# What does a DUF4440 domain protein ask of a binder?

The target is a DUF4440 domain-containing protein, and the binder is an 89-residue minibinder.

Target sequence: MKTLKLTAFLTLLLFATSQIYSQNRDLETEKETVLEVMKSYKDALQNLTTEGTFELFTKDSKVFESGGVEGTYSHYIEHHLGPELGHFKSFTFSDYEIDVQVDAPYAFTTETYVYTIVLNPDDKGNSRTIKKKGVATSILKKIDDKWKIIKTHSSSRNTK

Starting binder sequence: GSEEELERYLRKMDRAGFSDKDKENFTYQFSSEDSQDFLEALQEWVEENGKPDLDSLTDEERDEAIEYAMEEAPSYSPFFVYVLDRIFQ

How does the starting design sit? Its helix 2 lies against a target helix, where binder D22 hydrogen-bonds to target H87, N25 packs on P83 and Y28 packs on H75 and H79. Binder helix 4 is acidic: D59 pairs with target K124, while D63 and E67 pair with R128. In helix 5, F79 packs on target E84 and H87, Y82 packs on H87, L119 and N120, D85 pairs with R128, and R86 hydrogen-bonds to the backbone of N120 and P121. The loop before helix 5 places Y76 on target I130 and K132.

Structures and binding changes alike are computed here, not measured in a laboratory. Each mutant is built on the best design so far and compared with it; its replacements carry forward only if it is predicted to bind better.

## 1. D59N, E67M and D85S

Would D59N, E67M and D85S, in binder helices 4 and 5, disrupt binding to the target?

Prediction: Yes, binding is badly disrupted, and the starting design stays the best so far. Before the change, D59 pairs with target K124, and E67 and D85 both pair with R128. The mutant has no reliably placed interface, so its new contacts can't be read. All three replacements remove a negative charge facing a positive target residue, which probably contributes, though their separate shares are unknown.

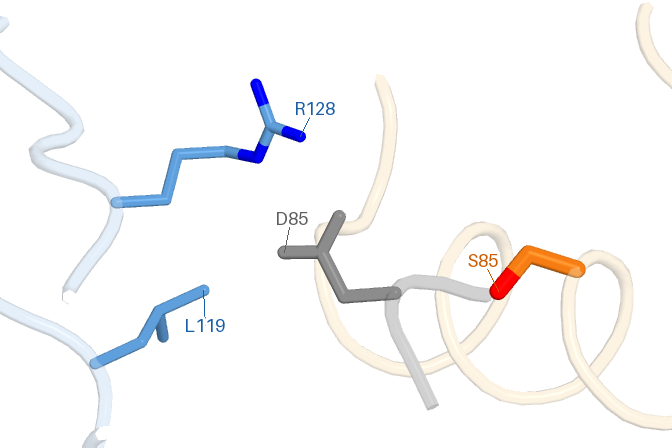
Binder D85S near target L119 and R128, with the old side chain gray, the new one orange and the target blue, laid onto the earlier design's pose. These views use one predicted model apiece and draw its polar contacts as dashes; the text follows the consensus of the predictions, so the two can differ.

## 2. N25A and F79L

Could you say whether N25A in helix 2 and F79L in helix 5 are likely to hurt the interaction with the target?

Prediction: No, they should help greatly, and both are carried forward. A25 still packs on target P83. L79 keeps its packing on E84 but gives up F79's contact with H87 and its backbone hydrogen bond to E84. Elsewhere, binder K21 gains a salt bridge with target E78, and Q29 now packs on H80. Smaller side chains may let helix 2 settle better, but the pair is tested together.

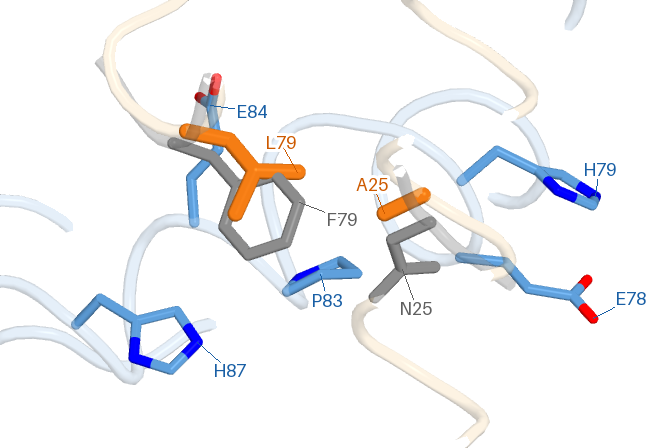
Binder N25A and F79L near target E78, H79, P83, E84 and H87.

## 3. E67D and E71D

Suppose E67D and E71D were introduced into binder helix 4. What would happen to binding?

Prediction: Probably little change, so the best design so far stands. D67 keeps the salt bridge with target R128. E71 only brushes target N158 and K160, whereas D71 makes a backbone hydrogen bond to N158. Both replacements preserve the negative charge, which likely explains the tolerance.

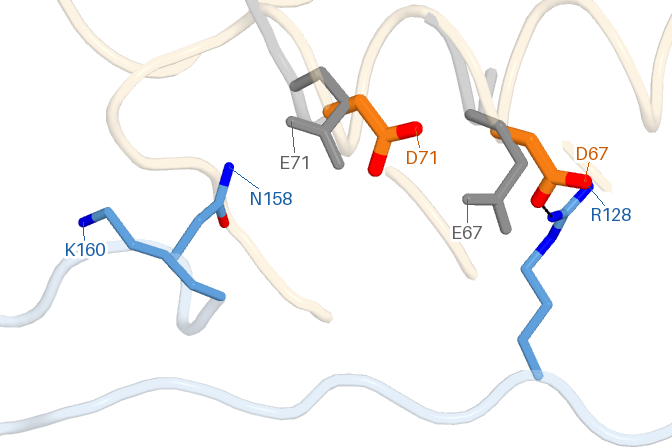
Binder E67D and E71D near target R128, N158 and K160.

## 4. K21H and L79H

Would K21H in helix 2 and L79H in helix 5 disrupt binding to the target?

Prediction: Yes, severely; neither is kept. H21 loses K21's salt bridge with target E78 and packs on E78 and P83 instead. H79 still packs on E84 and adds packing and a hydrogen bond to H87. Yet binder Y82 loses its own hydrogen bond to H87, and D22 loses its packing there. The new contact may come at the expense of established ones.

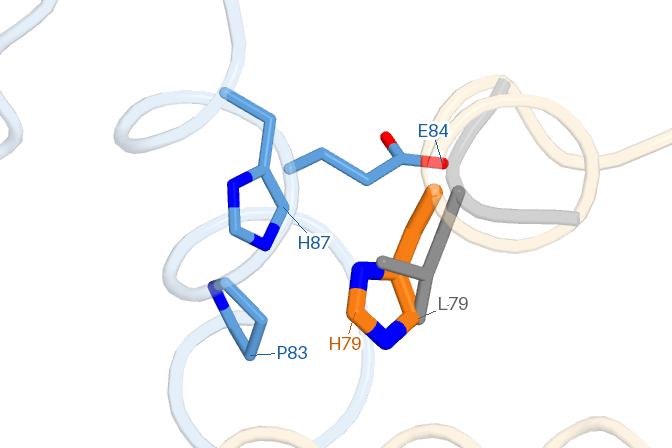
Binder L79H near target P83, E84 and H87.

## 5. Y28R and R86A

Are Y28R in helix 2 and R86A in helix 5 likely to hurt the interaction with the target?

Prediction: Yes, they likely hurt it a great deal, and the best design so far is unchanged. Y28 hydrogen-bonds to target E70 and packs on E70, H75 and H79; R28 merely grazes H79. R86 hydrogen-bonds to the backbone of N120 and P121 and packs on D122, while A86 has only a slight contact with D122. Alanine is too short and nonpolar to replace arginine's hydrogen bonds, a likely part of the loss.

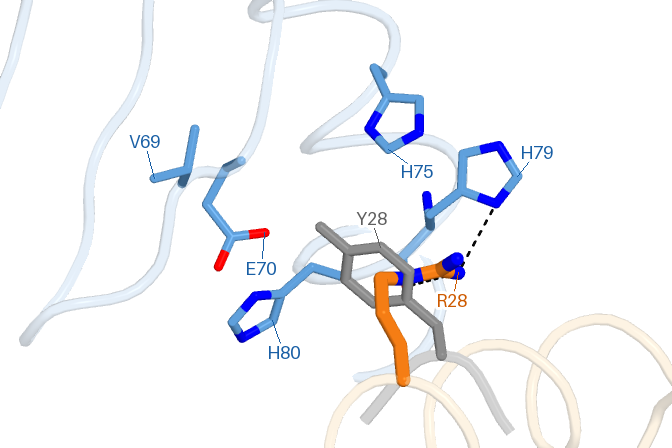
Binder Y28R near target V69, E70, H75, H79 and H80.

## 6. P74L and S75I

Suppose P74L and S75I were introduced into the loop before binder helix 5. What would happen to binding?

Prediction: Probably about the same, so neither is adopted. L74 keeps a faint contact with target K132 and loses the one P74 has with N158. I75 packs on S66, where S75 has only marginal contact. The K21 salt bridge with target E78 disappears too. These edge contacts seem to carry little weight.

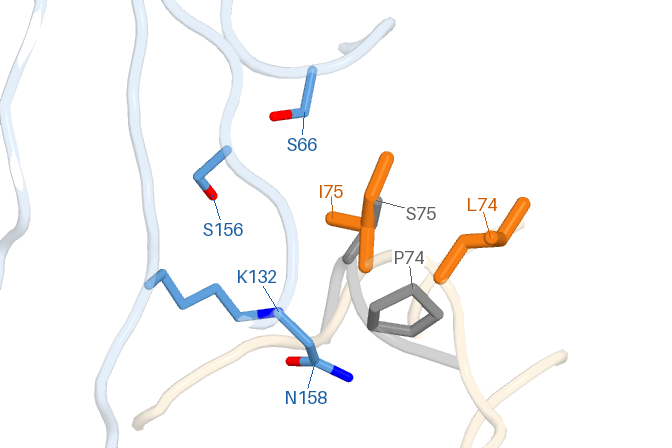
Binder P74L and S75I near target S66, K132, S156 and N158.

## 7. A25L, I66V and E71R

Would A25L in helix 2, with I66V and E71R in helix 4, disrupt binding to the target?

Prediction: Yes, binding is weakened, and the best design so far remains. L25 leaves target P83 and packs on H80 and E84. V66 still packs on R128, as I66 does. R71 forms a backbone hydrogen bond to K160. Leucine's extra bulk may shift the helix 2 contact, but this mutant can't isolate it from the reversed charge at 71.

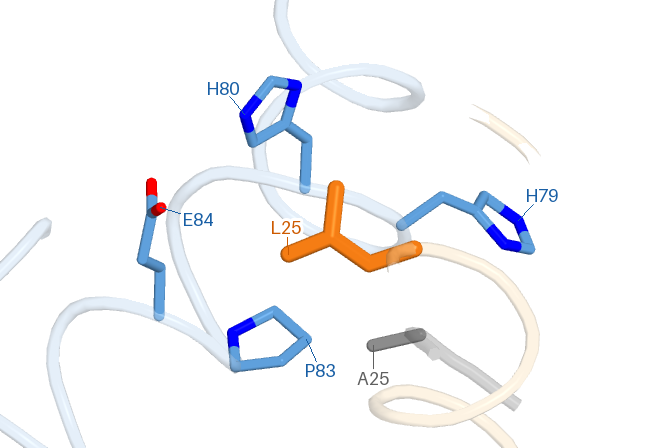
Binder A25L near target H79, H80, P83 and E84.

## 8. K21R, E24R and E71D

Are K21R and E24R in helix 2, together with E71D in helix 4, likely to hurt the interaction with the target?

Prediction: No, the interaction probably stays the same, and the best design so far is kept. R21 exchanges K21's salt bridge with target E78 for packing on G82 and P83. Residue 24 has no steady target contact before or after. D71 retains a light touch on N158 but not on K160. The E78 salt bridge therefore appears dispensable.

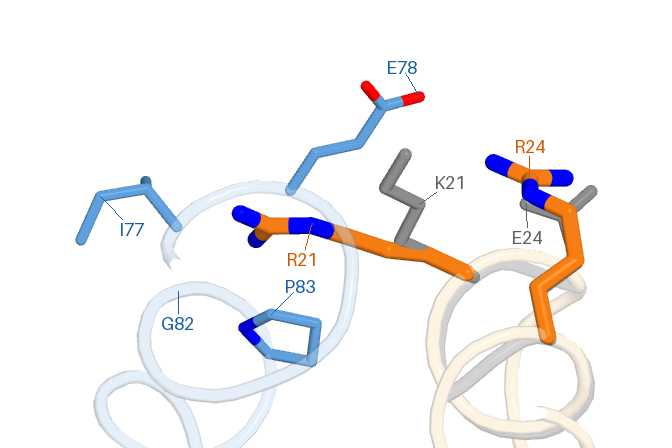
Binder K21R and E24R near target I77, E78, G82 and P83.

## 9. D63E and D85F

Suppose D63E in helix 4 and D85F in helix 5 were introduced into the binder. What would happen to binding?

Prediction: It would probably weaken sharply; both are dropped. E63 keeps the salt bridge with target R128 and adds one with K124, but also comes close to D122, which has the same charge. F85 still packs on R128 but can't form D85's salt bridge. Losing that charge is a plausible cause, though the replacements aren't separated.

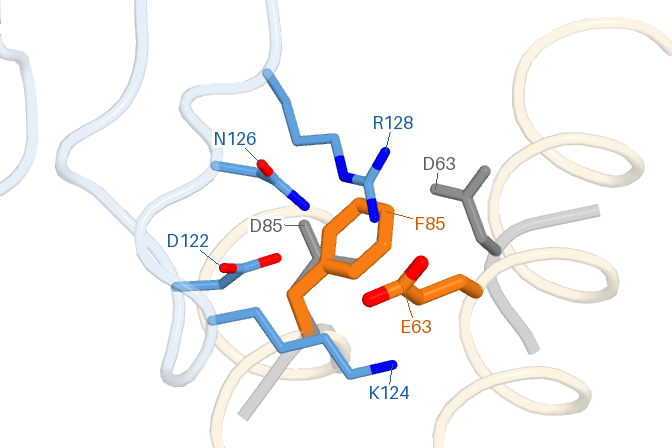
Binder D63E and D85F near target D122, K124, N126 and R128.

## 10. D22A, D34G and Y82F

Would D22A in helix 2, D34G in helix 3 and Y82F in helix 5 disrupt binding to the target?

Prediction: Yes, binding is weakened, so the best design so far holds. D22 and Y82 each hydrogen-bond to target H87. A22 barely reaches H87, and F82 keeps the packing, even adding N120, without the hydrogen bond. D34's faint contact with S66 vanishes. Losing two polar contacts with H87 probably matters.

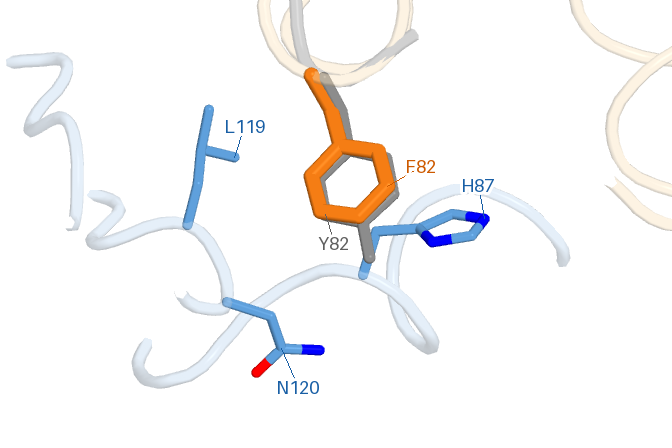
Binder Y82F near target H87, L119 and N120.

## 11. E67Y and R86Y

Are E67Y in helix 4 and R86Y in helix 5 likely to hurt the interaction with the target?

Prediction: Yes, they likely hurt it, and neither is kept. Y67 hardly meets target R128, where E67 forms a salt bridge. Y86 packs on D122 and D123 but loses R86's hydrogen bonds to the backbone of N120 and P121. Tyrosine lacks the charge of either original residue, a likely handicap.

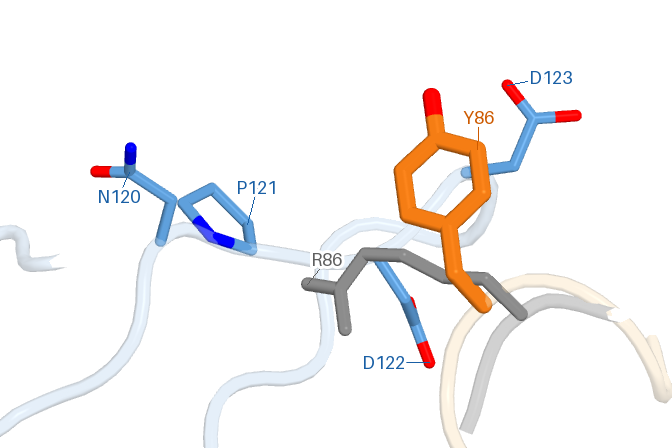
Binder R86Y near target N120, P121, D122 and D123.

## 12. A25R and I66D

Suppose A25R in helix 2 and I66D in helix 4 were introduced into the binder. What would happen to binding?

Prediction: It would probably weaken greatly, leaving the best design so far in place. R25 trades packing on target P83 for packing and a hydrogen bond on H80. D66 gains a salt bridge with R128, but neighboring E67 loses its own, and Y28 loses its hydrogen bond to E70. New polar contacts seem not to repay the disturbance.

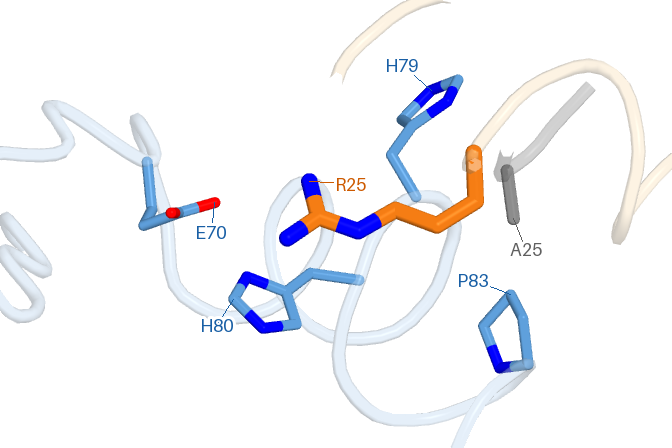
Binder A25R near target E70, H79, H80 and P83.

## 13. D22R and D34Q

Would D22R in helix 2 and D34Q in helix 3 disrupt binding to the target?

Prediction: Yes, strongly, and the best design so far is unchanged. R22 still hydrogen-bonds to and packs on target H87, while Q34 gains a hydrogen bond to the backbone of S66. The K21 salt bridge with E78 is lost, but other mutants lose it at little predicted cost. The contacts don't explain this result.

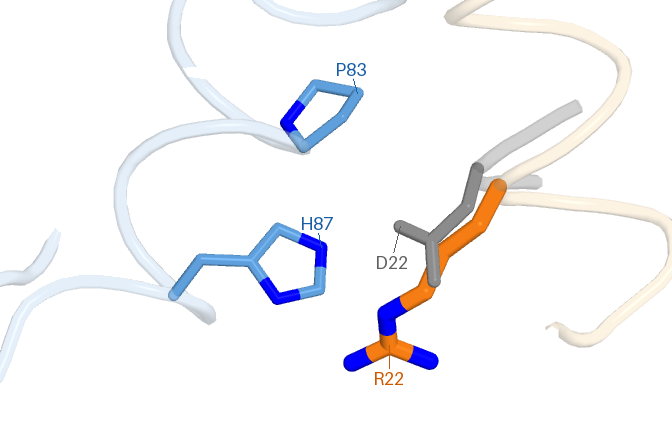
Binder D22R near target P83 and H87.

## 14. E67R, Y82M and R86Q

Are E67R in helix 4 and Y82M and R86Q in helix 5 likely to hurt the interaction with the target?

Prediction: Yes, they likely hurt it severely; none is carried forward. E67 pairs with target R128, Y82 binds H87 and L119, and R86 holds the backbone of N120 and P121. The model finds no dependable placement for the mutant, so the new contacts are unknown. R67 would put positive charge where R128 needs negative, one likely factor among three.

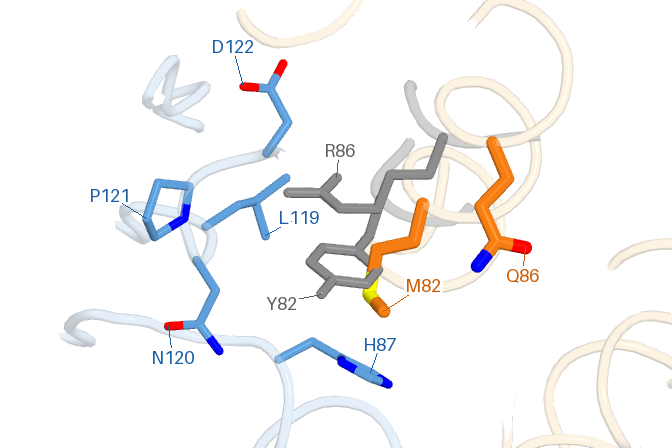
Binder Y82M and R86Q near target H87, L119, N120, P121 and D122, laid onto the earlier design's pose.

## 15. K21R, Y76I and Y82H

Suppose K21R in helix 2, Y76I in the loop and Y82H in helix 5 were introduced into the binder. What would happen to binding?

Prediction: It would probably weaken, so the best design so far stays. H82 keeps Y82's hydrogen bond to target H87 and its packing on H87 and L119, and adds N120. R21 packs on P83 without the E78 salt bridge. I76 loses steady contact with I130 and K132, where Y76 packs. That lost aromatic contact may contribute.

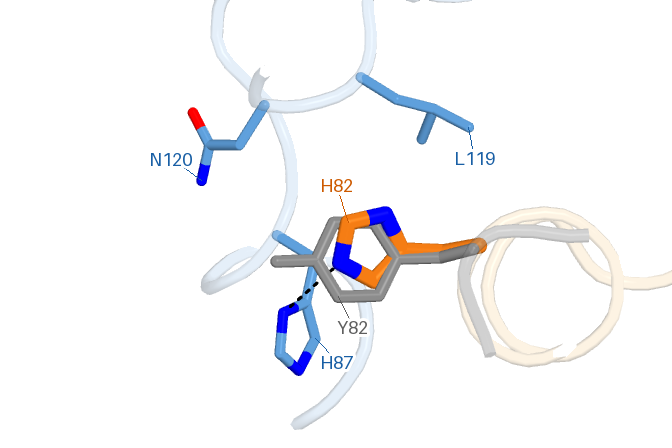
Binder Y82H near target H87, L119 and N120.

## 16. F30Y, D34A and D63S

Would F30Y in helix 2, D34A in helix 3 and D63S in helix 4 disrupt binding to the target?

Prediction: No, binding is enhanced, and all three replacements are carried forward. S63 only skims target R128, giving up D63's salt bridge. Residue 30 has no steady target contact either way, and A34 loses D34's faint touch on S66. Y82 gains packing on N120. The contacts don't account for the gain, but they suggest that R128 can spare one of its acidic partners.

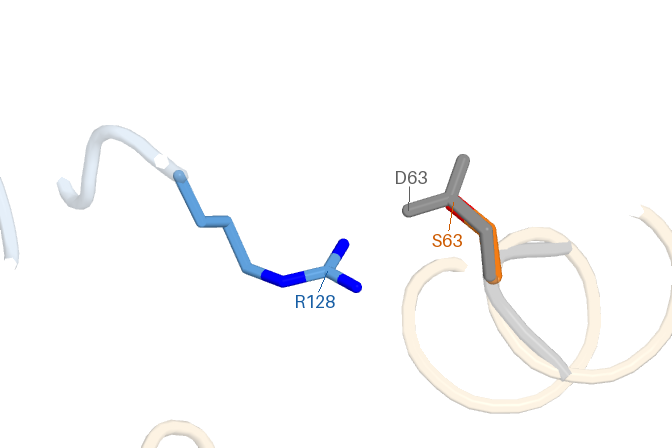
Binder D63S near target R128.

## Where does the design end up?

The last mutant is the best overall, predicted to bind far better than the start. It carries N25A, F30Y, D34A, D63S and F79L.

Final binder sequence: GSEEELERYLRKMDRAGFSDKDKEAFTYQYSSEASQDFLEALQEWVEENGKPDLDSLTDEERSEAIEYAMEEAPSYSPLFVYVLDRIFQ

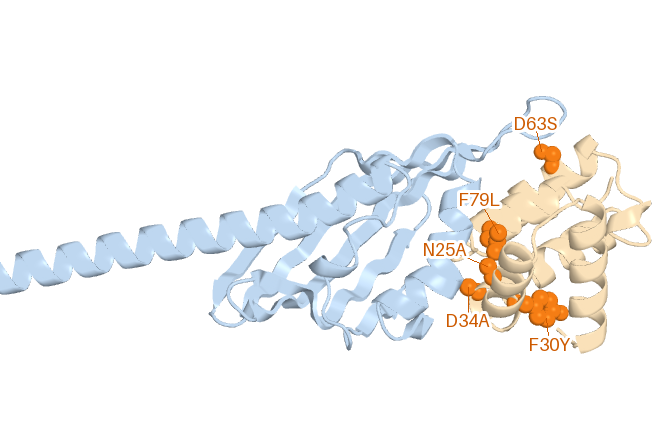
The whole final complex, target pale blue and binder pale orange, with side chains that differ from the start as orange spheres.

## What does this target want from a binder?

The predictions favor acidic side chains facing target R128 and K124. In the final model, binder E67 and D85 pair with R128, and D59 pairs with K124. Position 67 tolerates aspartate; mutants with methionine, tyrosine or arginine there all fare worse, though always alongside other replacements. Position 63 can do without its charge.

Around target H87, they favor keeping D22 and Y82. Every mutant changing either one is predicted to be weaker, even when contacts with H87 survive, so contact alone is no guarantee. Nearby, small A25 suits the surface at P83, and leucine at 79 looks better than phenylalanine or histidine, though no position here is tested alone.

They also favor Y28 against target E70, H75 and H79, Y76 against I130 and K132, and R86 reaching the backbone of N120. Alanine, tyrosine and glutamine at 86 all appear in weaker mutants.

What should a designer avoid? Bulk or positive charge at 25, and lost charge at 67 or 85, are the main predicted risks. Positions 21, 74 and 75 look more forgiving, at least for K21R, P74L and S75I.